# Side-chain chemistry for a minibinder against an OmpR family regulator

This site asks a binder to cover exposed hydrophobic side chains while accommodating the charged and polar groups around them, which are costly to strip of water without a new partner. The target is an OmpR family DNA-binding response regulator from Actinomycetes, and the site spans helices and neighbouring loops.

Target sequence: MAAQRVLVAEDDPDIGLLIDFKLAQAGLDVITVADGAVVLDRARATEPDLFLLDVHLPGRSGLELCADLRQDPITRDKPIMLLSGGAHQWEIDEGLAAGANEYLVKPFSPAKLLEHVQNLLSAP

Starting minibinder, 82 residues: SKRELYEKISNFLESEFEKMSKEERKNLLKKIAENAEIENKFLKDLAKEFVEKMEKEGIKINKEDIKDFTRLAKKFIALLPQ

Modelled complex:
């Protein structure tokens, strides 16, 4: 009944809006922030069901945010997806080691993004 | 509202690229990446189609809306895998 909530951390407002529209059209409640430094406070206030974090953010990187989220009792068990242009295996391994459940390499279509988000939200 | 316009732009763009076969899309994106003149013509043609669709729906599109369309279209294209 209640829509599942996704917090999207993306500093490009146009990209954030395109992601917002795709996820919202699938029935998700979308919260968008542009500054990595506000993610944890916003997460505590809104209690998202999933975090979609660009690795390269102003204020605080997506990798640093993974560590922050895994330490906080409110967010530590929530799925985290990282978005990055870095496709090398060590970059992917670094993201997963930081606490992400999935690492999605740019470029990706909005439809592909939605598919991955829905898979994470439906996982036990 | 501005958000409603941007949503119509996003939906239009997704629909236009969905109409293409996977191979047609790859070839187009490659040409656009290699030649700015091809990109500019493609974006202008796409904007004309968007304006025509909106006018059929009774929605007037001004110069600023066309600038917004072009900006969002460039960002949308950059998201698509080649």
């Amino acid at each position: 009944m209640a829509a599942q909530r996704v917090l999207v951390a993306e500093d490009d407002p146009d990209i954030g809006l395109l992601i917002d529209f795709k996820l919202a059209q699938a029935g998700l409640d979308v919260i968008t922030v542009a500054d990595g430094a506000v993610v944890l406070d916003r997460a505590r206030a809104t209690e998202p069901d999933l975090f979609l974090l660009d690795v390269h953010l102003p204020g605080r990187s997506g990798l640093e945010l993974c560590a922050d989220l895994r330490q906080d009792p409110i967010t530590r068990d929530k799925p985290i997806m990282l978005l990055s242009g870095g496709a090398h295996q060590w970059e992917i391994d670094e993201g997963l080691a930081a606490g992400a459940n999935e690492y999605l390499v740019k470029p990706f279509s909005p439809a592909k993004l939605l598919e991955h988000v829905q898979n994470l939200l439906s996982a036990p | 509202s501005k958000r409603e316009l941007y949503e119509k732009i996003s939906n239009f763009l997704e629909s236009e690229f969905e109409k293409m076969s996977k191979e047609e899309r790859k070839n187009l994106l490659k040409k656009i990446a290699e030649n700015a003149e091809i990109e500019n013509k493609f974006l202008k043609d796409l904007a004309k189609e968007f304006v025509e669709k909106m006018e059929k729906e009774g929605i007037k599109i001004n110069k600023e809306d066309i600038k917004d369309f072009t900006r969002l279209a460039k960002k949308f294209i950059a998201l698509l895998p080649q």

Binder helix 1 lays Y6, E7 and S10 against target F21, while R3, N11 and E14 reach the target's D20, Q25 and K22, respectively. Helix 4 brings R71 and K75 to an acidic patch formed by target D12 and D14, and F76 and L79 to target L18. The binder's tail runs beside target F108 and S109.

All structures and outcomes here are computed predictions, and none has been confirmed by experiment. Each mutant is made from the incumbent, the best design so far, and compared with it.

## Helix 1 and the tail

Once Y6I is in the sequence, predicted affinity is far lower. Y6 rests against target L17 and F21, whereas the isoleucine mutant cannot be placed reliably on the target. Isoleucine branches right beside the backbone, which may suit this helical position poorly. Y6 stays.

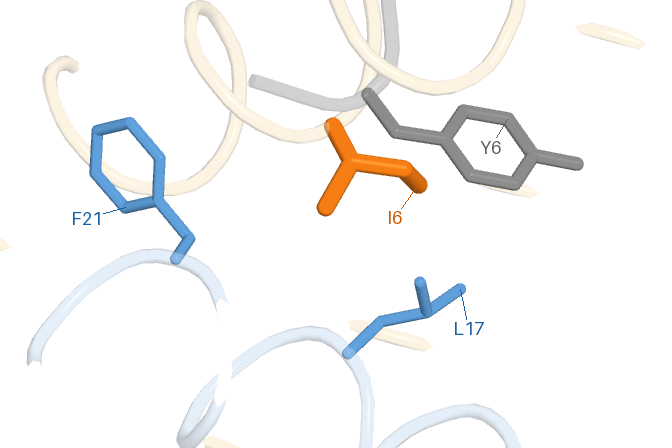
Y6I beside target L17 and F21, with the old side chain gray, the new one orange and target residues blue. The close-ups each come from a single predicted structure, whose polar contacts are dashed; the text counts only contacts that most of the models share.

Provided P81G is present, the binder's hold on the target is expected to loosen. P81 lies against target F108 and S109; glycine only grazes target P107, and binder L79 loses its contact with target L18. Removing the proline ring probably costs both contact surface and stiffness in the tail. The incumbent is unchanged.

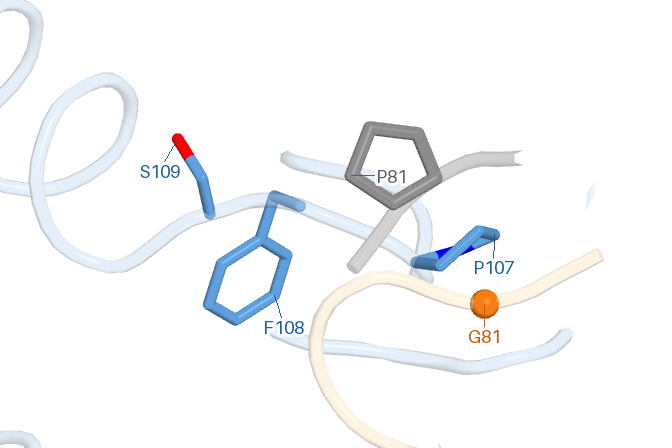
P81G with target P107, F108 and S109.

R3Q is predicted to be highly detrimental to binding, relative to the incumbent. R3 forms a salt bridge with target D20 and leans on target F21. The mutant has no dependable pose, but neutral glutamine cannot form that salt bridge, a plausible reason for the drop. R3 is kept.

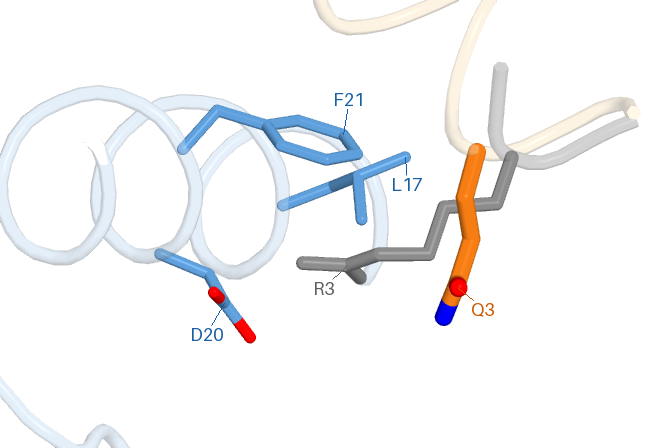
R3Q with target L17, D20 and F21.

When N11S is introduced into the incumbent, modelled binding is weakened. N11 hydrogen-bonds to target Q25, and the mutant's placement is too uncertain to show what serine does instead. It may simply be too small for this spot, and it is not adopted.

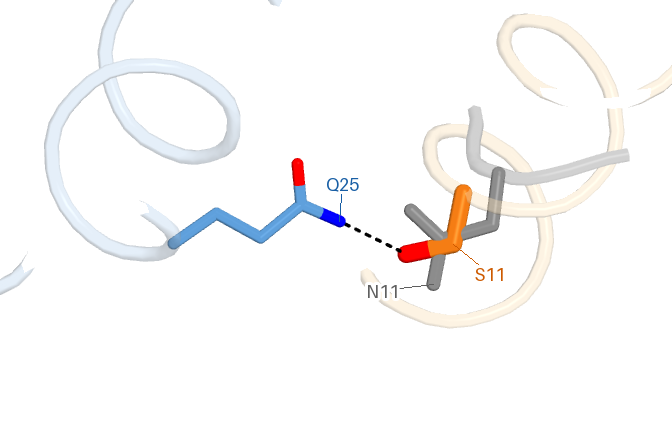
N11S with target Q25.

## The polar rim and helix 4

Swapped into the incumbent together, R71K and P81G severely impair predicted binding. In helix 4, R71 lies against target D14 and forms a salt bridge with it, while P81 covers target F108 and S109. No convincing complex emerges for the double mutant. It fares worse than P81G alone, suggesting that lysine's charge does not make up for arginine's reach and hydrogen bonding, although R71K is not tested by itself. The pair is dropped.

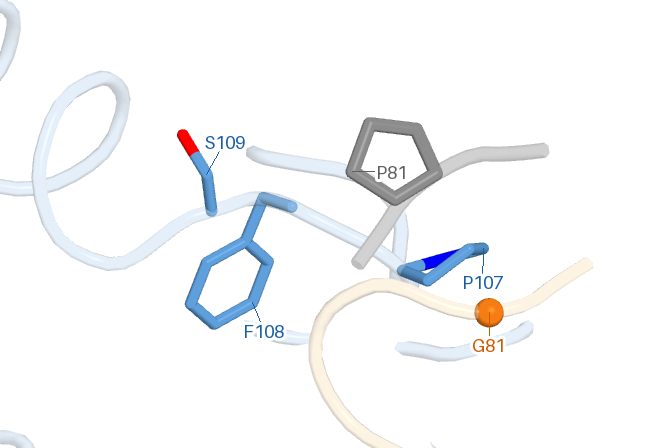
P81G in the mutant overlaid on the earlier design's pose, with target P107, F108 and S109.

Computed binding strength for the N11T mutant is lower than for the incumbent. Threonine keeps the hydrogen bond that asparagine makes to target Q25, so the contacts do not explain the loss. N11 remains.

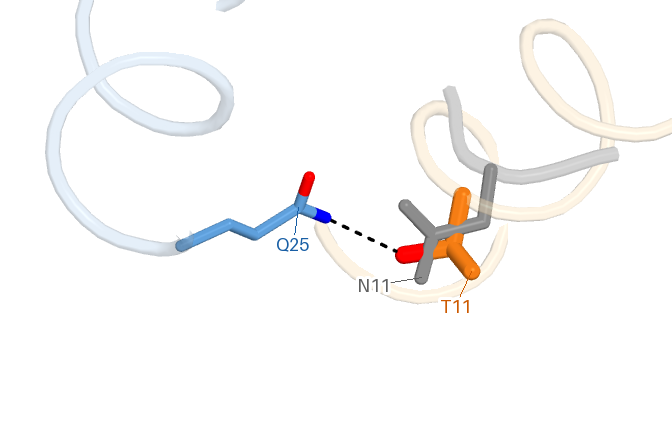
N11T with target Q25.

Once L79Y is in the sequence, affinity is expected to be much lower. L79, near the end of helix 4, nestles against target I15 and L18, and its backbone hydrogen-bonds to that of target F108. The mutant's binding mode is unresolved; a larger, rigid ring may not fit where the two backbones come so close. Leucine stays.

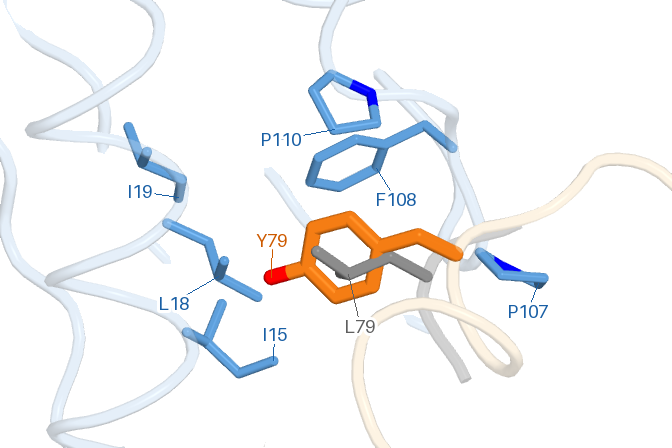
L79Y with target I15, L18, I19, P107, F108 and P110.

With N11A present, the binder's predicted hold loosens sharply. Alanine cannot make asparagine's side-chain hydrogen bond to target Q25, and the mutant finds no reliable placement. Since threonine keeps that bond and still falls short, lost bulk may be part of the cause. The incumbent stands.

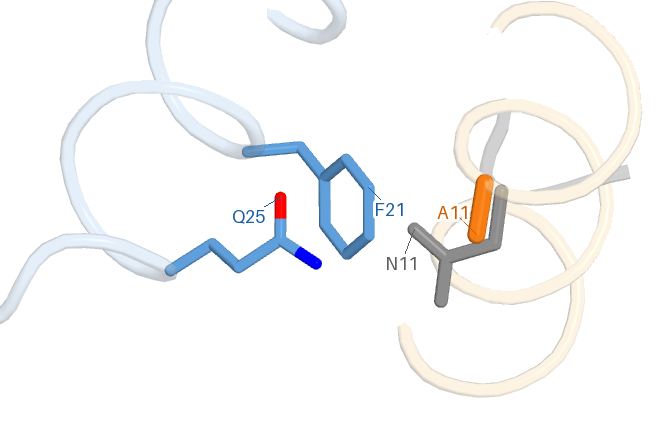
N11A with target F21 and Q25.

P81I is expected to be detrimental to binding, relative to the incumbent. Isoleucine could in principle cover target F108 and S109 as proline does, but no trustworthy pose shows whether it does. Taken with P81G, this suggests that proline's shape or backbone restraint helps this version of the tail. The substitution is set aside.

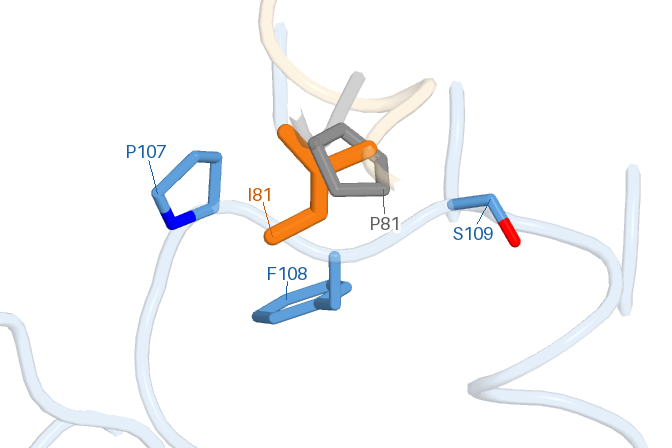
P81I with target P107, F108 and S109.

When N11F is introduced, predicted binding is left essentially unchanged. Phenylalanine gives up the hydrogen bond to target Q25 and merely brushes that residue. The bond therefore looks dispensable, and size may matter more, since serine, threonine and alanine are all shorter than asparagine. With nothing gained, the incumbent keeps N11.

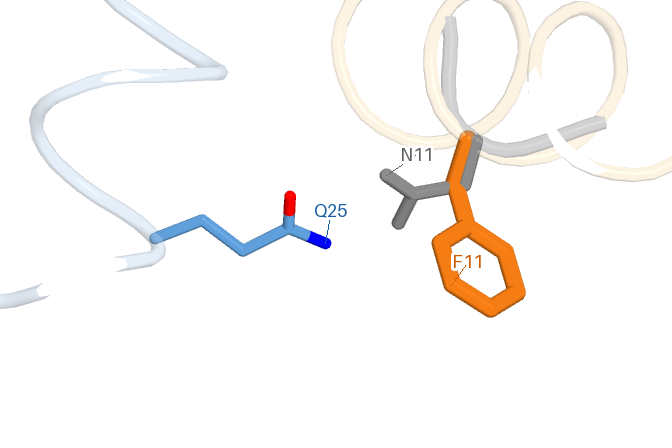
N11F with target Q25.

Swapped into the incumbent, L72K greatly impairs modelled binding. L72 in helix 4 sits against target D14, yet a positive charge there leaves the binder without a credible pose. The position also lies near target L17, L18 and F21, so lysine may bring charge into largely nonpolar surroundings. L72 is retained.

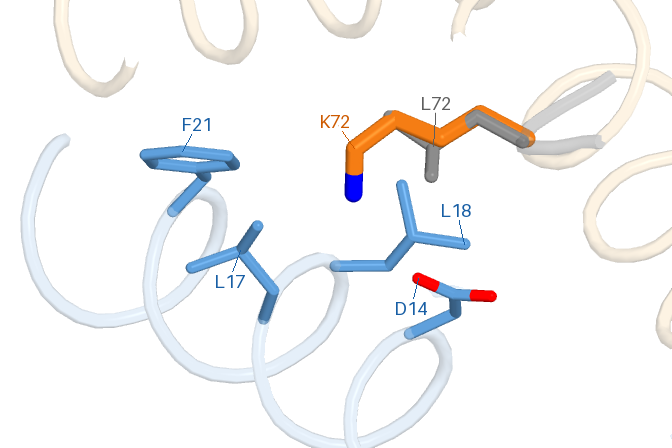
L72K overlaid on the earlier design's pose, with target D14, L17, L18 and F21.

## Around target L18 and F21

Predicted binding strength for the L79I mutant is far lower than for the incumbent. Leucine's fit against target I15 and L18 gives way to a complex that cannot be modelled with confidence. The two side chains are isomers, so shape, or isoleucine's weaker preference for helices, is the likely cause. The starting design remains the incumbent.

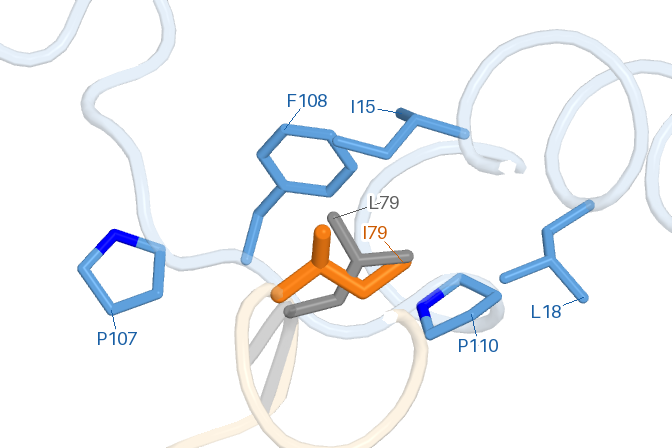
L79I with target I15, L18, P107, F108 and P110.

Once S10F is in the sequence, predicted affinity is higher. Serine at this helix 1 position touches only target F21, while phenylalanine spans target L18 and F21. Some packing is lost at the rim, where binder E14, R71 and K75 ease away from target K22, D14 and I15, respectively. Covering more of the hydrophobic centre appears to outweigh those losses, and the S10F mutant becomes the incumbent.

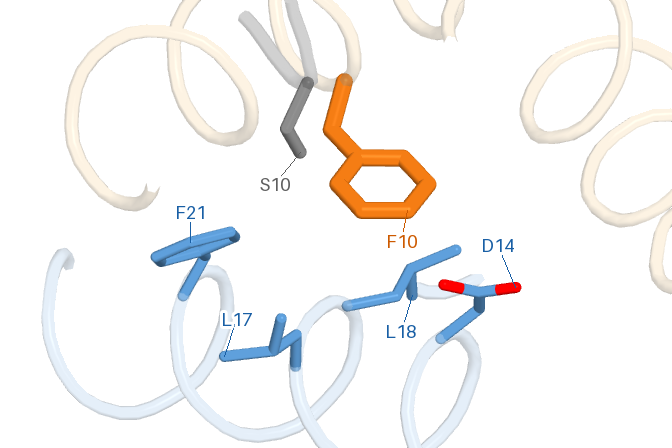
S10F with target D14, L17, L18 and F21.

Provided L79Q is present, the binder's hold is predicted to loosen considerably. In the new incumbent, L79 contacts target L18 and F108. Glutamine keeps both the packing and the backbone hydrogen bond with target F108, but trades target L18 for I15. Binder L80 and P81 also lose contact with target S109 and F108, respectively, and binder E7 loses its hydrogen bond to target Q25. A polar amide seems ill suited to this nonpolar recess, so L79 stays.

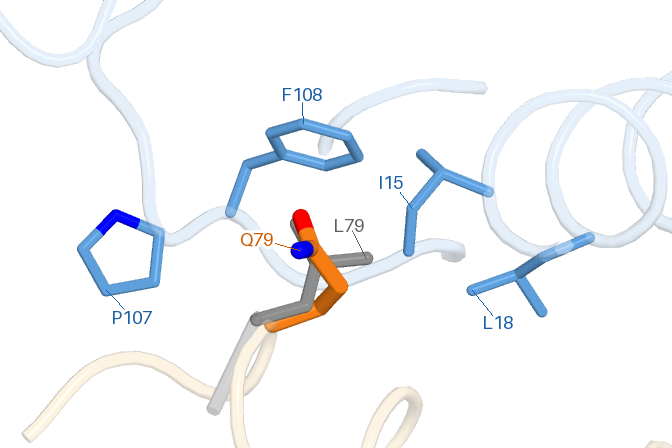
L79Q with target I15, L18, P107 and F108.

Relative to the incumbent, A78E is predicted to hurt binding. Alanine and glutamate alike only skim target P107 from this helix 4 position. Binder K75 and L79 regain contact with target I15, while the hydrogen bond from binder E7 to target Q25 disappears. These mixed, indirect shifts offer no clear explanation, and A78 is kept.

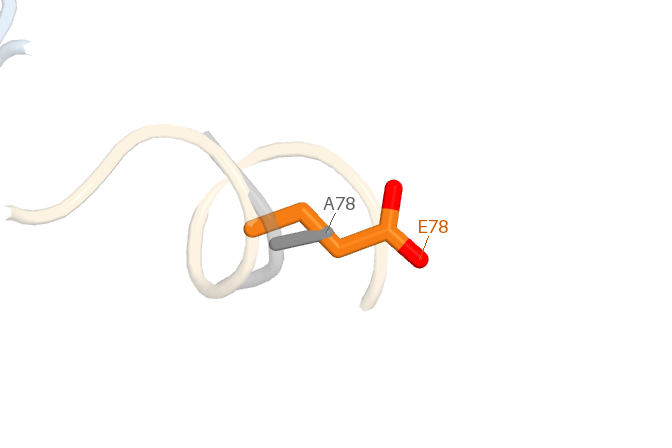
A78E, with no target residue near enough to be drawn.

When Y6L is introduced into the incumbent, computed binding improves. Leucine touches target L17 and F21, just as tyrosine does. Nearby, binder F10 now reaches target K22 and Q25, and binder E14 again lies against target K22, although binder F76 and L79 lose packing with target L18 and F108, respectively.

The smaller, helix-friendly leucine may let helix 1 settle more snugly. Its contrast with Y6I could reflect where the side chain branches, but that mutant lacks F10, so the comparison is imperfect. Y6L joins S10F in the incumbent.

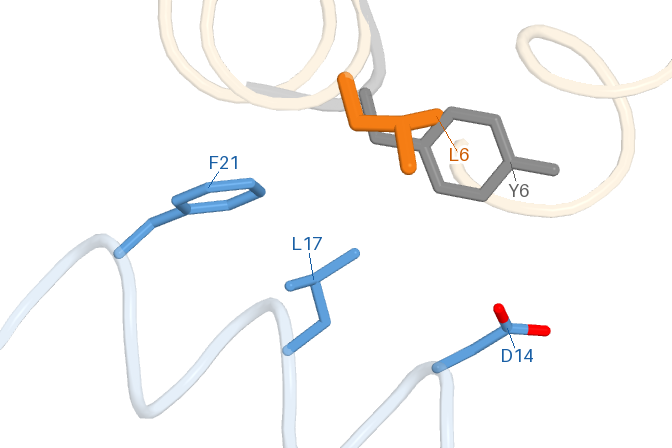
Y6L with target D14, L17 and F21.

## Where helix 4 meets the tail

Swapped in together, L80F and P81G boost predicted binding. L80 touches only target S109, whereas F80 extends across target L18, F108, S109, P110 and L113. G81 surrenders proline's contacts with target F108 and S109 and scarcely reaches target P107. Elsewhere, binder F76 recovers target L18, binder L79 gains target I19, and binder E14 shifts its packing from target K22 to P110.

P81G alone is unfavorable in the starting design, so the new ring is a plausible source of the gain, perhaps with glycine giving it room. No mutant isolates L80F, however, so the credit belongs to the pair. Both substitutions are carried forward.

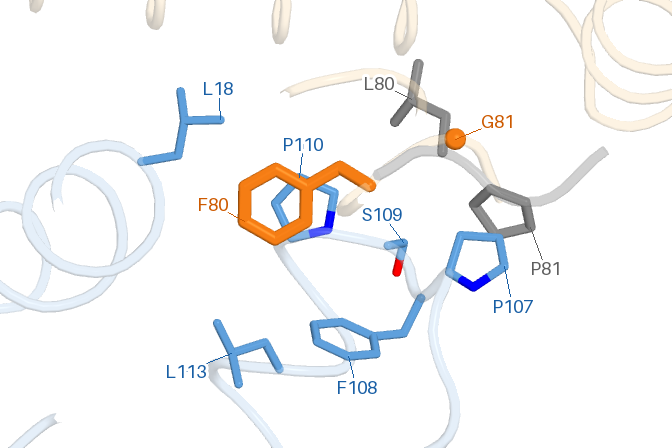
L80F and P81G with target L18, P107, F108, S109, P110 and L113.

## The whole interface

The best design overall carries Y6L, S10F, L80F and P81G. It is predicted to bind far better than the starting design, and its interface is modelled with confidence.

Final sequence: SKRELLEKIFNFLESEFEKMSKEERKNLLKKIAENAEIENKFLKDLAKEFVEKMEKEGIKINKEDIKDFTRLAKKFIALFGQ

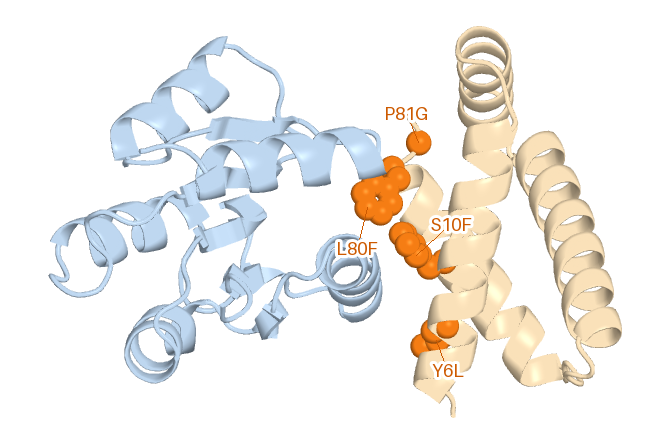
The whole final complex, with the target pale blue, the binder pale orange and side chains that differ from the start as orange spheres.

The predictions favor a binder that covers target L18 and F21 with well-fitted hydrophobic side chains. On helix 1, that means leucine at position 6, against target L17 and F21, and phenylalanine at 10, across the centre. On helix 4, it means leucine at 72 and at 79, where the side chain fits among target I15, L18 and I19 and the backbone bonds to target F108. Phenylalanine at 80, paired with glycine at 81, extends the cover to target P110 and L113. Binder F76 also touches target L18, though no substitution probes it.

At the rim, the predictions favor arginine at binder position 3, opposite target D20, and probably at 71, opposite target D14. The salt bridges from binder K75 to target D12 and D14, and from binder E14 to target K22, are present but untested. Binder position 11 accepts asparagine or phenylalanine.

The computed results argue against short side chains at binder position 11, glutamine at 3, isoleucine at 6, lysine at 72, glutamate at 78, and glycine or isoleucine at 81 as a lone substitution. Position 79 looks especially selective: aromatic, β-branched and polar replacements for its leucine all sharply reduce predicted binding.